Mutating an antibody Fv against the plant transcription elongation factor SPT4 homolog

Target, the SPT4 homolog from Mesangiospermae: MGSAPAQIPTSFGHELRACLRCRLVKTYDQFRDAGCENCPFFKMEEDHERIVEVTTPNFNGIISVMDPSRSWAARWLRIGKFAPGCYTLAVSEPLTEEMQHVCQEERVQYVPPKRM

Starting antibody Fv: VH: DVQLQESGPSLVKPSQTLSLTCSVTGDTSRSRAWSWIRKFPGNRLEYMGYVRYSGSTNYNPSLKSRISITRDTSKNQYYLDLNSVTTEDTATYYCANRGLRYWGQGTLVTVSA VL: DIVLTQSPATLSVTPGNSVSLSCRASQSVDKFLHWYQQKSHESPRLLIKYASERASGIPSRFRGRGRGTRFRLSINSVETEDFGMYFCQQFITILYTFGGGTKLEIK

Computed backbone of the complex, before any changes:
């Protein structure tokens, strides 16, 4: 493993959200408590408005990835550089332009979702 | 710790523009957003809107035709302009962060002829 | 707009007794409701977050509960410093709204 694992969702119900940048899936409370392990620059801890800005409940499919750097599925989904954890196959919306600018300032890659 | 302070005139005449400044001190992030809230006589609170570091805004629809919230990031100051005021705009005005955890002391603005 | 209705409007209590304040939402706000305390000539102070979690530095005599449309704030053994206004606020939507407030006053 190249990095410590992200938290694993404590429930798989209505509280799940996916990070709009890295597609990590956790509950609302987990994002509130520890943020996104791949995207600490979002600074979403204890910040409801940031959480809803950079995560979405509208995602499709979940896969658990234990070794993203060695997984064919992880490379195909472009998560090979991210922490082990649960990831969505797709999110239905991009980051806002303001948050895309934050990614640019932090010098991290952001790839918007393809239009369906 | 984040500290906020409102400043501006305490008396404004009807039909004029109410203009206030929120000065923010302490360690702040460029990704933060700042809000204006007012409390009317009789203790009714109204959320007025917010501005992000980028300058983008979101306003209460009831005020959208009259309100402007702007910022000067070099001074870490955030500004409220409310146009065409009436006596019904008399209130204590507060600035706060987006999540309403940190509030300024508030400033009473009276609109009267 | 989500309307928050607080009751009672005024609650008179002798220090040492316990009280309960009500906030009702016109539609579900899930757990996305805060409680604020505001004393005379002060700014609002965050008291309870996410319906049930005490904010930093808030004494354990304050307890919140509820989810959806009905919320309560309880104060066990009211102290003289607790008198003032209490407001609920929803944050499920971008346009925040507040309840009309409950005044807690000495009996």

Residues were numbered sequentially along each chain, not by an antibody scheme. The site was a largely acidic surface of helices and loops. Heavy-chain R52 formed salt bridges with target E53 and E98, while light-chain K31, K49 and E53 paired with target D29, E46 and R32, respectively. The aromatic light-chain residues F32, Y50, F91 and Y96 together covered target Y28, R32, H48 and E49. All structures were predicted, and every binding outcome was computed from them rather than measured.

Round 1 combined heavy-chain G99S with light-chain I92E and I94P, and the variant was predicted to bind worse than the start. The new side chains only grazed the target, along E46 to E49. The pose shifted, giving heavy-chain R98 salt bridges to target D47 and E49 but costing light-chain F91 its backbone hydrogen bond to target H48. A glutamate beside this acidic stretch may have been unfavorable.

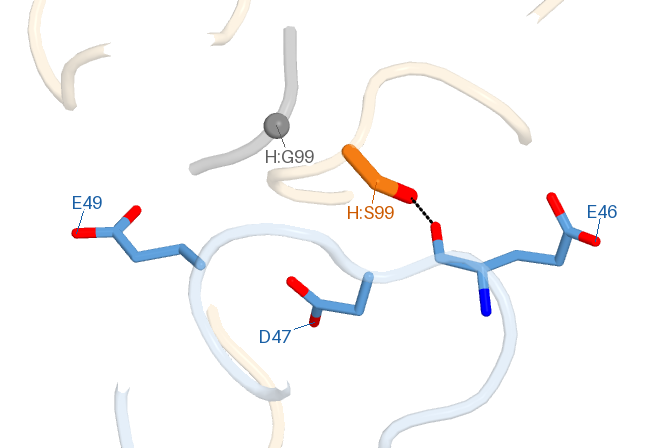
Heavy-chain G99S near target E46, D47 and E49, with the old side chain gray, the new one orange and target residues blue. Each close-up shows one of several predicted models, with close polar atoms joined by dashes; a bond that most other predictions lack is treated as absent in the text.

Round 2 applied heavy-chain S54R and light-chain K31P and F32E to the starting design. Predicted affinity was far lower, and no reliable pose emerged. The original serine had hydrogen-bonded to target E98, the lysine had paired with target D29, and the phenylalanine had rested against target Y28 and H48. Proline cannot supply that charge, and glutamate is a poor substitute for an aromatic face.

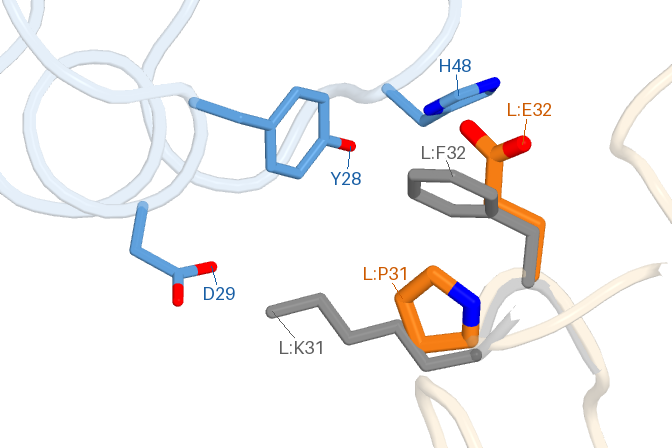
Light-chain F32E and K31P, overlaid on the earlier pose, with target Y28, D29 and H48.

In round 3, heavy-chain S31R and R52S with light-chain F91L gave a large predicted loss. The antibody could not be placed with confidence. Removing the arginine that bridged target E53 and E98 was a plausible cause, as was removing the ring that lay against target H48.

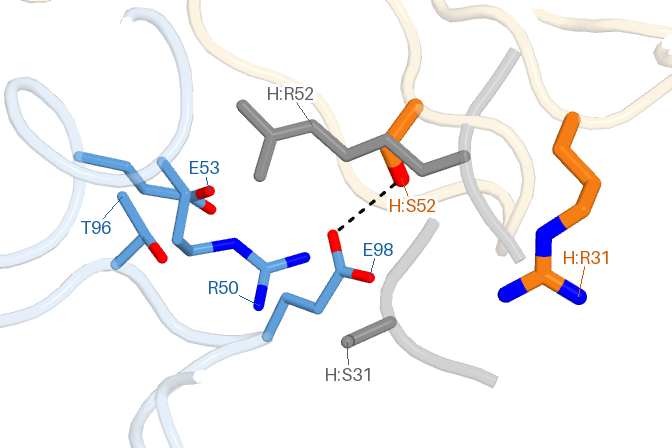
Heavy-chain R52S and S31R with target R50, E53, T96 and E98.

Round 4 tried heavy-chain R52L, S56E and G99R with light-chain F32G, a set expected to hurt greatly. The binding geometry was again uncertain. Leucine could not keep the salt bridges of heavy-chain R52, glycine left no side chain to cover target Y28 and H48, and the added glutamate may have been repelled by target E98.

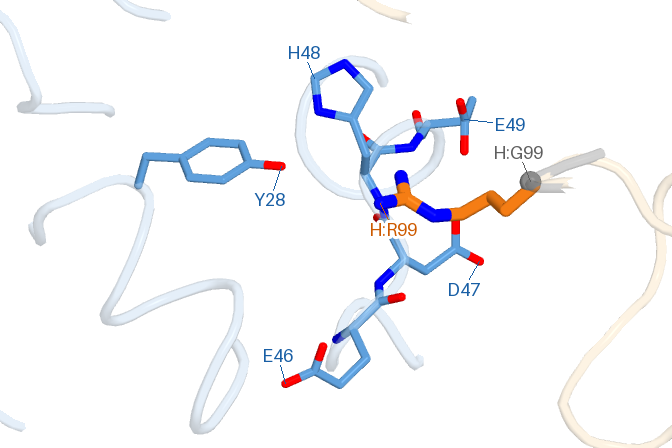
Heavy-chain G99R, overlaid on the earlier pose, with target Y28 and E46 to E49.

Round 5 joined heavy-chain R30K and S31V to light-chain Y50R and Y96F. This design was predicted to bind far worse, and its pose was unresolved. The heavy-chain positions had made little contact, whereas the light-chain tyrosines had hydrogen-bonded to target Y28 and E49. Phenylalanine lacks the necessary hydroxyl, and arginine at light-chain position 50 would probably have faced the like charge of target R32.

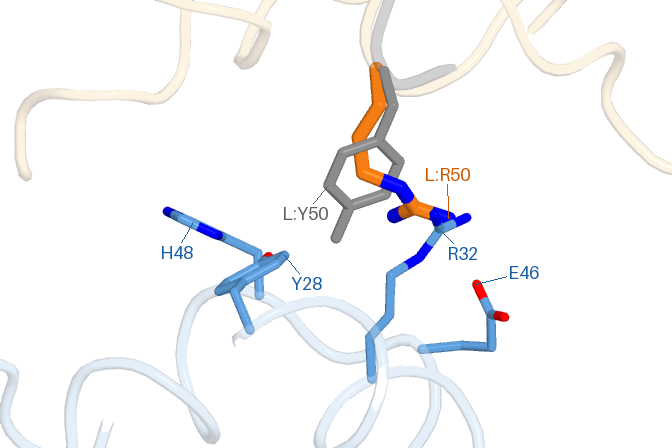
Light-chain Y50R, overlaid on the earlier pose, with target Y28, R32, E46 and H48.

With heavy-chain R52P and light-chain F32L, Y50T and Y96L, round 6 lowered predicted affinity sharply. No dependable complex was obtained. The mutations stripped out a salt-bridging arginine and much of the aromatic surface over target Y28, R32, H48 and E49, which the smaller side chains presumably could not replace. The start remained the best design so far.

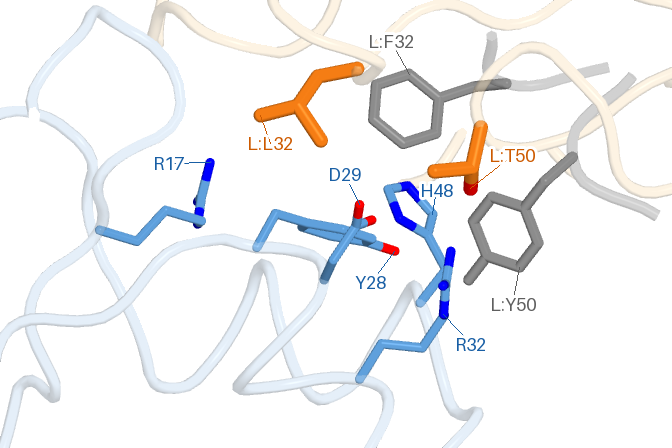
Light-chain Y50T and F32L with target R17, Y28, D29, R32 and H48.

Round 7 introduced heavy-chain R32D, S56R and R98I with light-chain I94P, and produced a predicted gain. Heavy-chain D32 packed against target K43 and formed a salt bridge with target R50, suggesting that an acid suited this basic spot. Heavy-chain R56 bridged target E53 and E98, despite lying near target R50, where serine had only brushed E98. Heavy-chain I98 lay against target D47 instead of E49, and the proline made little contact. In the shifted pose, heavy-chain R52 moved to target D47 and E49, and heavy-chain Y50 hydrogen-bonded to target E49. No mutation could be credited alone, and all four were carried forward.

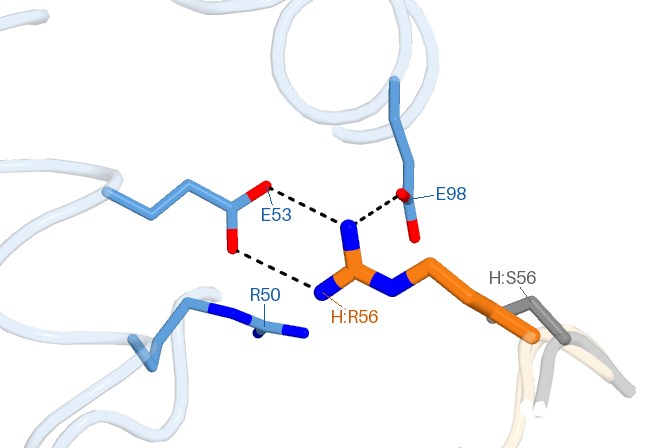
Heavy-chain S56R with target R50, E53 and E98, the old binder overlaid on the new pose.

Round 8 made the heavy-chain mutations D32N, R52K and I98L. Predicted affinity was lower than for the best design so far. Neutral asparagine lost the salt bridge to target R50, lysine did not keep those to target D47 and E49, and leucine settled against target E49 as the pose moved. Arginine's reach and broad charged group may have mattered beyond its charge alone.

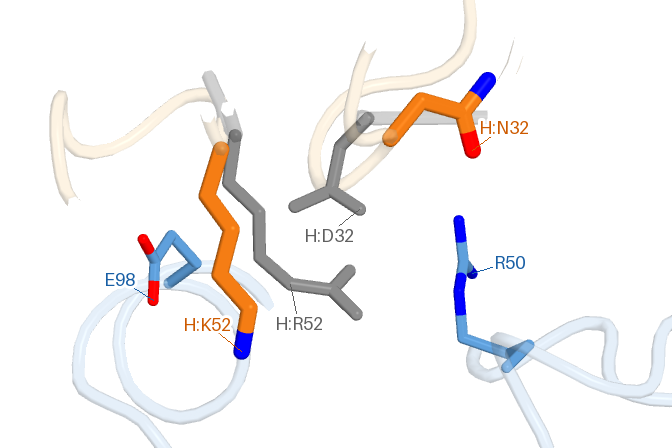
Heavy-chain R52K and D32N with target R50 and E98, the old binder overlaid on the new pose.

In round 9, a variant with heavy-chain Y53L and G99S and light-chain K31R was predicted to bind better. Serine packed against target E46, which glycine had scarcely reached, while leucine only skimmed target K43. Light-chain R31 kept the salt bridges that lysine had by then made with target E15 and D29, and light-chain Y50 recovered its hydrogen bond and packing with target Y28. A closer fit may therefore have explained the gain. This became the best design so far.

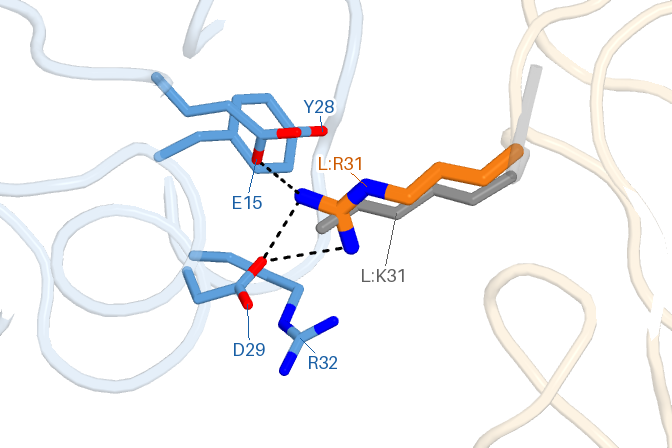
Light-chain K31R with target E15, Y28, D29 and R32.

Round 10 tested heavy-chain S31E, L53Y and I98R, and the result was a predicted loss. The first two positions had little contact before or after. The restored arginine bridged target D47 and E49 but sat close to target R50, while heavy-chain R52 lost target D47 and heavy-chain D32 came near that same acid. The extra positive charge may have disturbed the existing pairings more than it added to them.

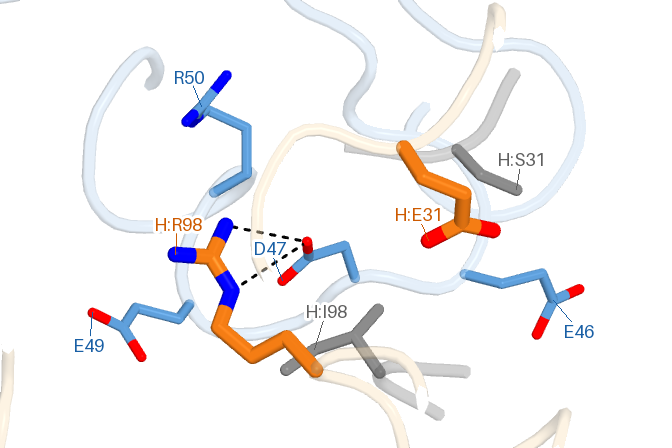
Heavy-chain I98R and S31E with target E46, D47, E49 and R50.

Round 11 paired heavy-chain S29G, Y50I and R52I with light-chain E53Q. Predicted affinity fell steeply. The antibody adopted a different pose, with the isoleucines against target E105 and E106. The tyrosine's hydrogen bond to target E49 was gone, as were the arginine's bridges to target D47 and E49 and the glutamate's bridge to target R32. These polar contacts had probably helped set the orientation.

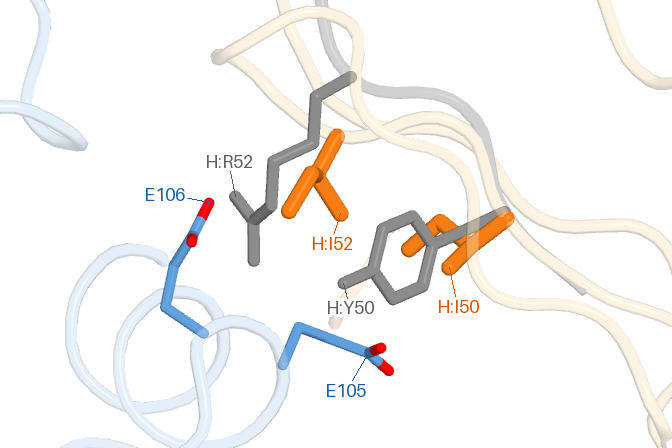
Heavy-chain R52I and Y50I with target E105 and E106, the old binder overlaid on the new pose.

The round 12 mutations, heavy-chain R56T and I98T with light-chain F91W and I92N, were expected to hurt substantially. Heavy-chain T56, short and uncharged, gave up the salt bridges to target E53 and E98. The bulkier tryptophan made only glancing contact with target H48, and light-chain Y50 lost its hold on target Y28. Contacts at the other two mutated positions changed little.

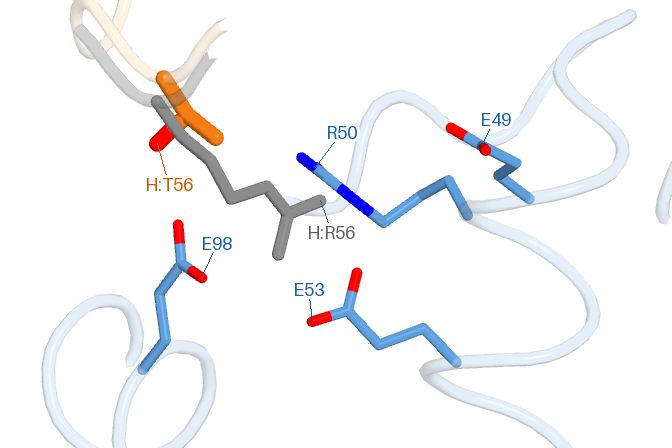
Heavy-chain R56T with target E49, R50, E53 and E98.

In round 13, heavy-chain R30K, S31I, N58F and R101K left predicted affinity about the same. Salt bridges from heavy-chain position 30 to target E45 and from light-chain R67 to target E15 disappeared, suggesting that both were dispensable. Heavy-chain K101 still paired with target E46, and neither new hydrophobic residue found a steady partner. The round 9 design was retained.

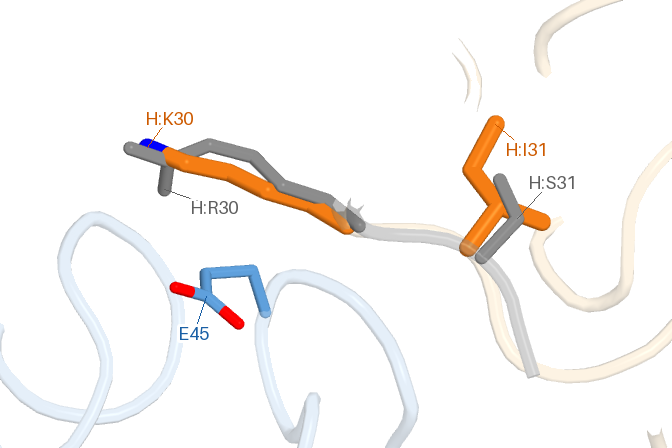
Heavy-chain R30K and S31I with target E45.

Round 14 restored three starting residues through heavy-chain D32R and S99G and light-chain R31K. The variant was predicted to bind far worse. Heavy-chain R32 lost the bridge to target R50 and placed a positive charge beside target K43, and glycine gave up the packing against target E46. Light-chain K31 kept target D29 and lay against target Y28, but no longer paired with target E15. The result supported the three replaced residues as a group, without separating them.

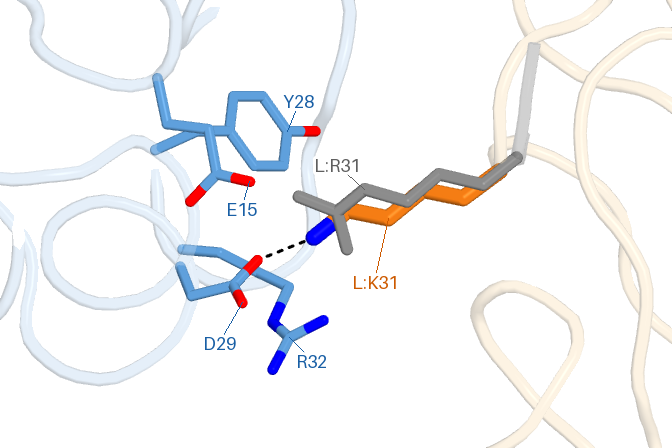
Light-chain R31K with target E15, Y28, D29 and R32.

For round 15, heavy-chain R30N, Y50W and S99F brought a large predicted loss. Asparagine dropped the bridge to target E45, but tryptophan and phenylalanine preserved the contacts with target E49 and E46. Nearby, heavy-chain R52 lost its bridge to target E49, and heavy-chain I98 left target D47. The larger rings may have crowded their neighbors, although the contacts only partly explained the size of the loss.

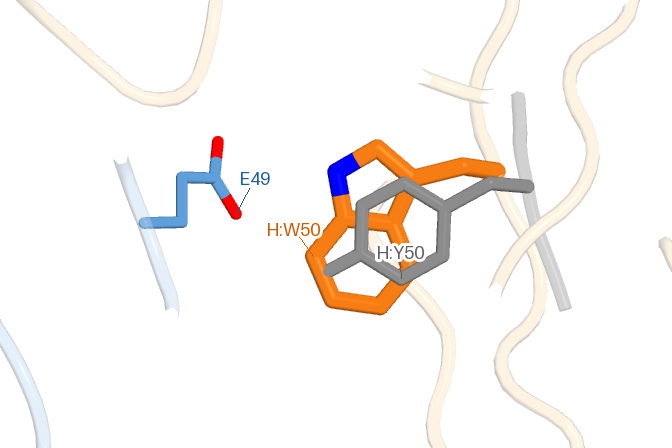
Heavy-chain Y50W with target E49.

Round 16 combined heavy-chain R30K, S31I and R101K with light-chain A55V, and predicted binding was essentially unchanged. The lysines did not keep the arginines' salt bridges to target E45 and E46, and the isoleucine and valine made little or no contact. Those two bridges thus appeared to contribute little. The mutations were not kept.

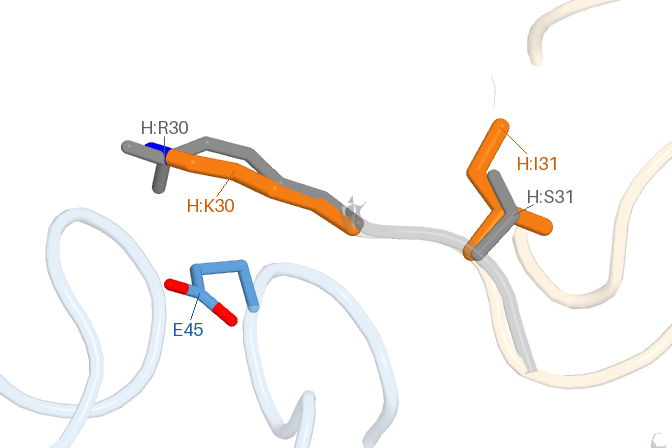
Heavy-chain R30K and S31I, shown with target E45.

The best design overall came from round 9 and was predicted to bind far better than the start, with a confidently modelled interface. It carried heavy-chain R32D, Y53L, S56R, R98I and G99S, and light-chain K31R and I94P.

Final antibody Fv: VH: DVQLQESGPSLVKPSQTLSLTCSVTGDTSRSDAWSWIRKFPGNRLEYMGYVRLSGRTNYNPSLKSRISITRDTSKNQYYLDLNSVTTEDTATYYCANISLRYWGQGTLVTVSA VL: DIVLTQSPATLSVTPGNSVSLSCRASQSVDRFLHWYQQKSHESPRLLIKYASERASGIPSRFRGRGRGTRFRLSINSVETEDFGMYFCQQFITPLYTFGGGTKLEIK

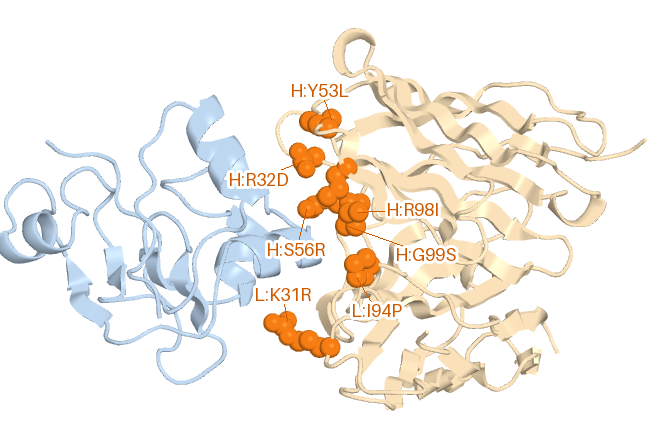
The whole final complex, with the target pale blue, the binder pale orange and side chains that differ from the start as orange spheres.

The predictions favored charges matched to their local surroundings, though each position's role was inferred from grouped mutations. On the heavy chain, this meant arginine at 52 for target D47 and E49, arginine at 56 for target E53 and E98, and aspartate at 32 for target K43 and R50. Heavy-chain Y50 supplied a hydrogen bond to target E49, while uncharged, modestly sized heavy-chain I98 and S99 fitted against target D47 and E46. On the light chain, the favored pattern was aromatic F32, Y50 and F91 over target Y28 and H48, arginine at 31 for target E15 and D29, and glutamate at 53 for target R32.

Heavy-chain positions 30, 31, 58 and 101 tolerated some change. The predictions disfavored sets that replaced heavy-chain R52, even with lysine, removed the light-chain aromatics, returned arginine to heavy-chain 32 or 98, or put bulkier rings at heavy-chain 50 and 99 or light-chain 91.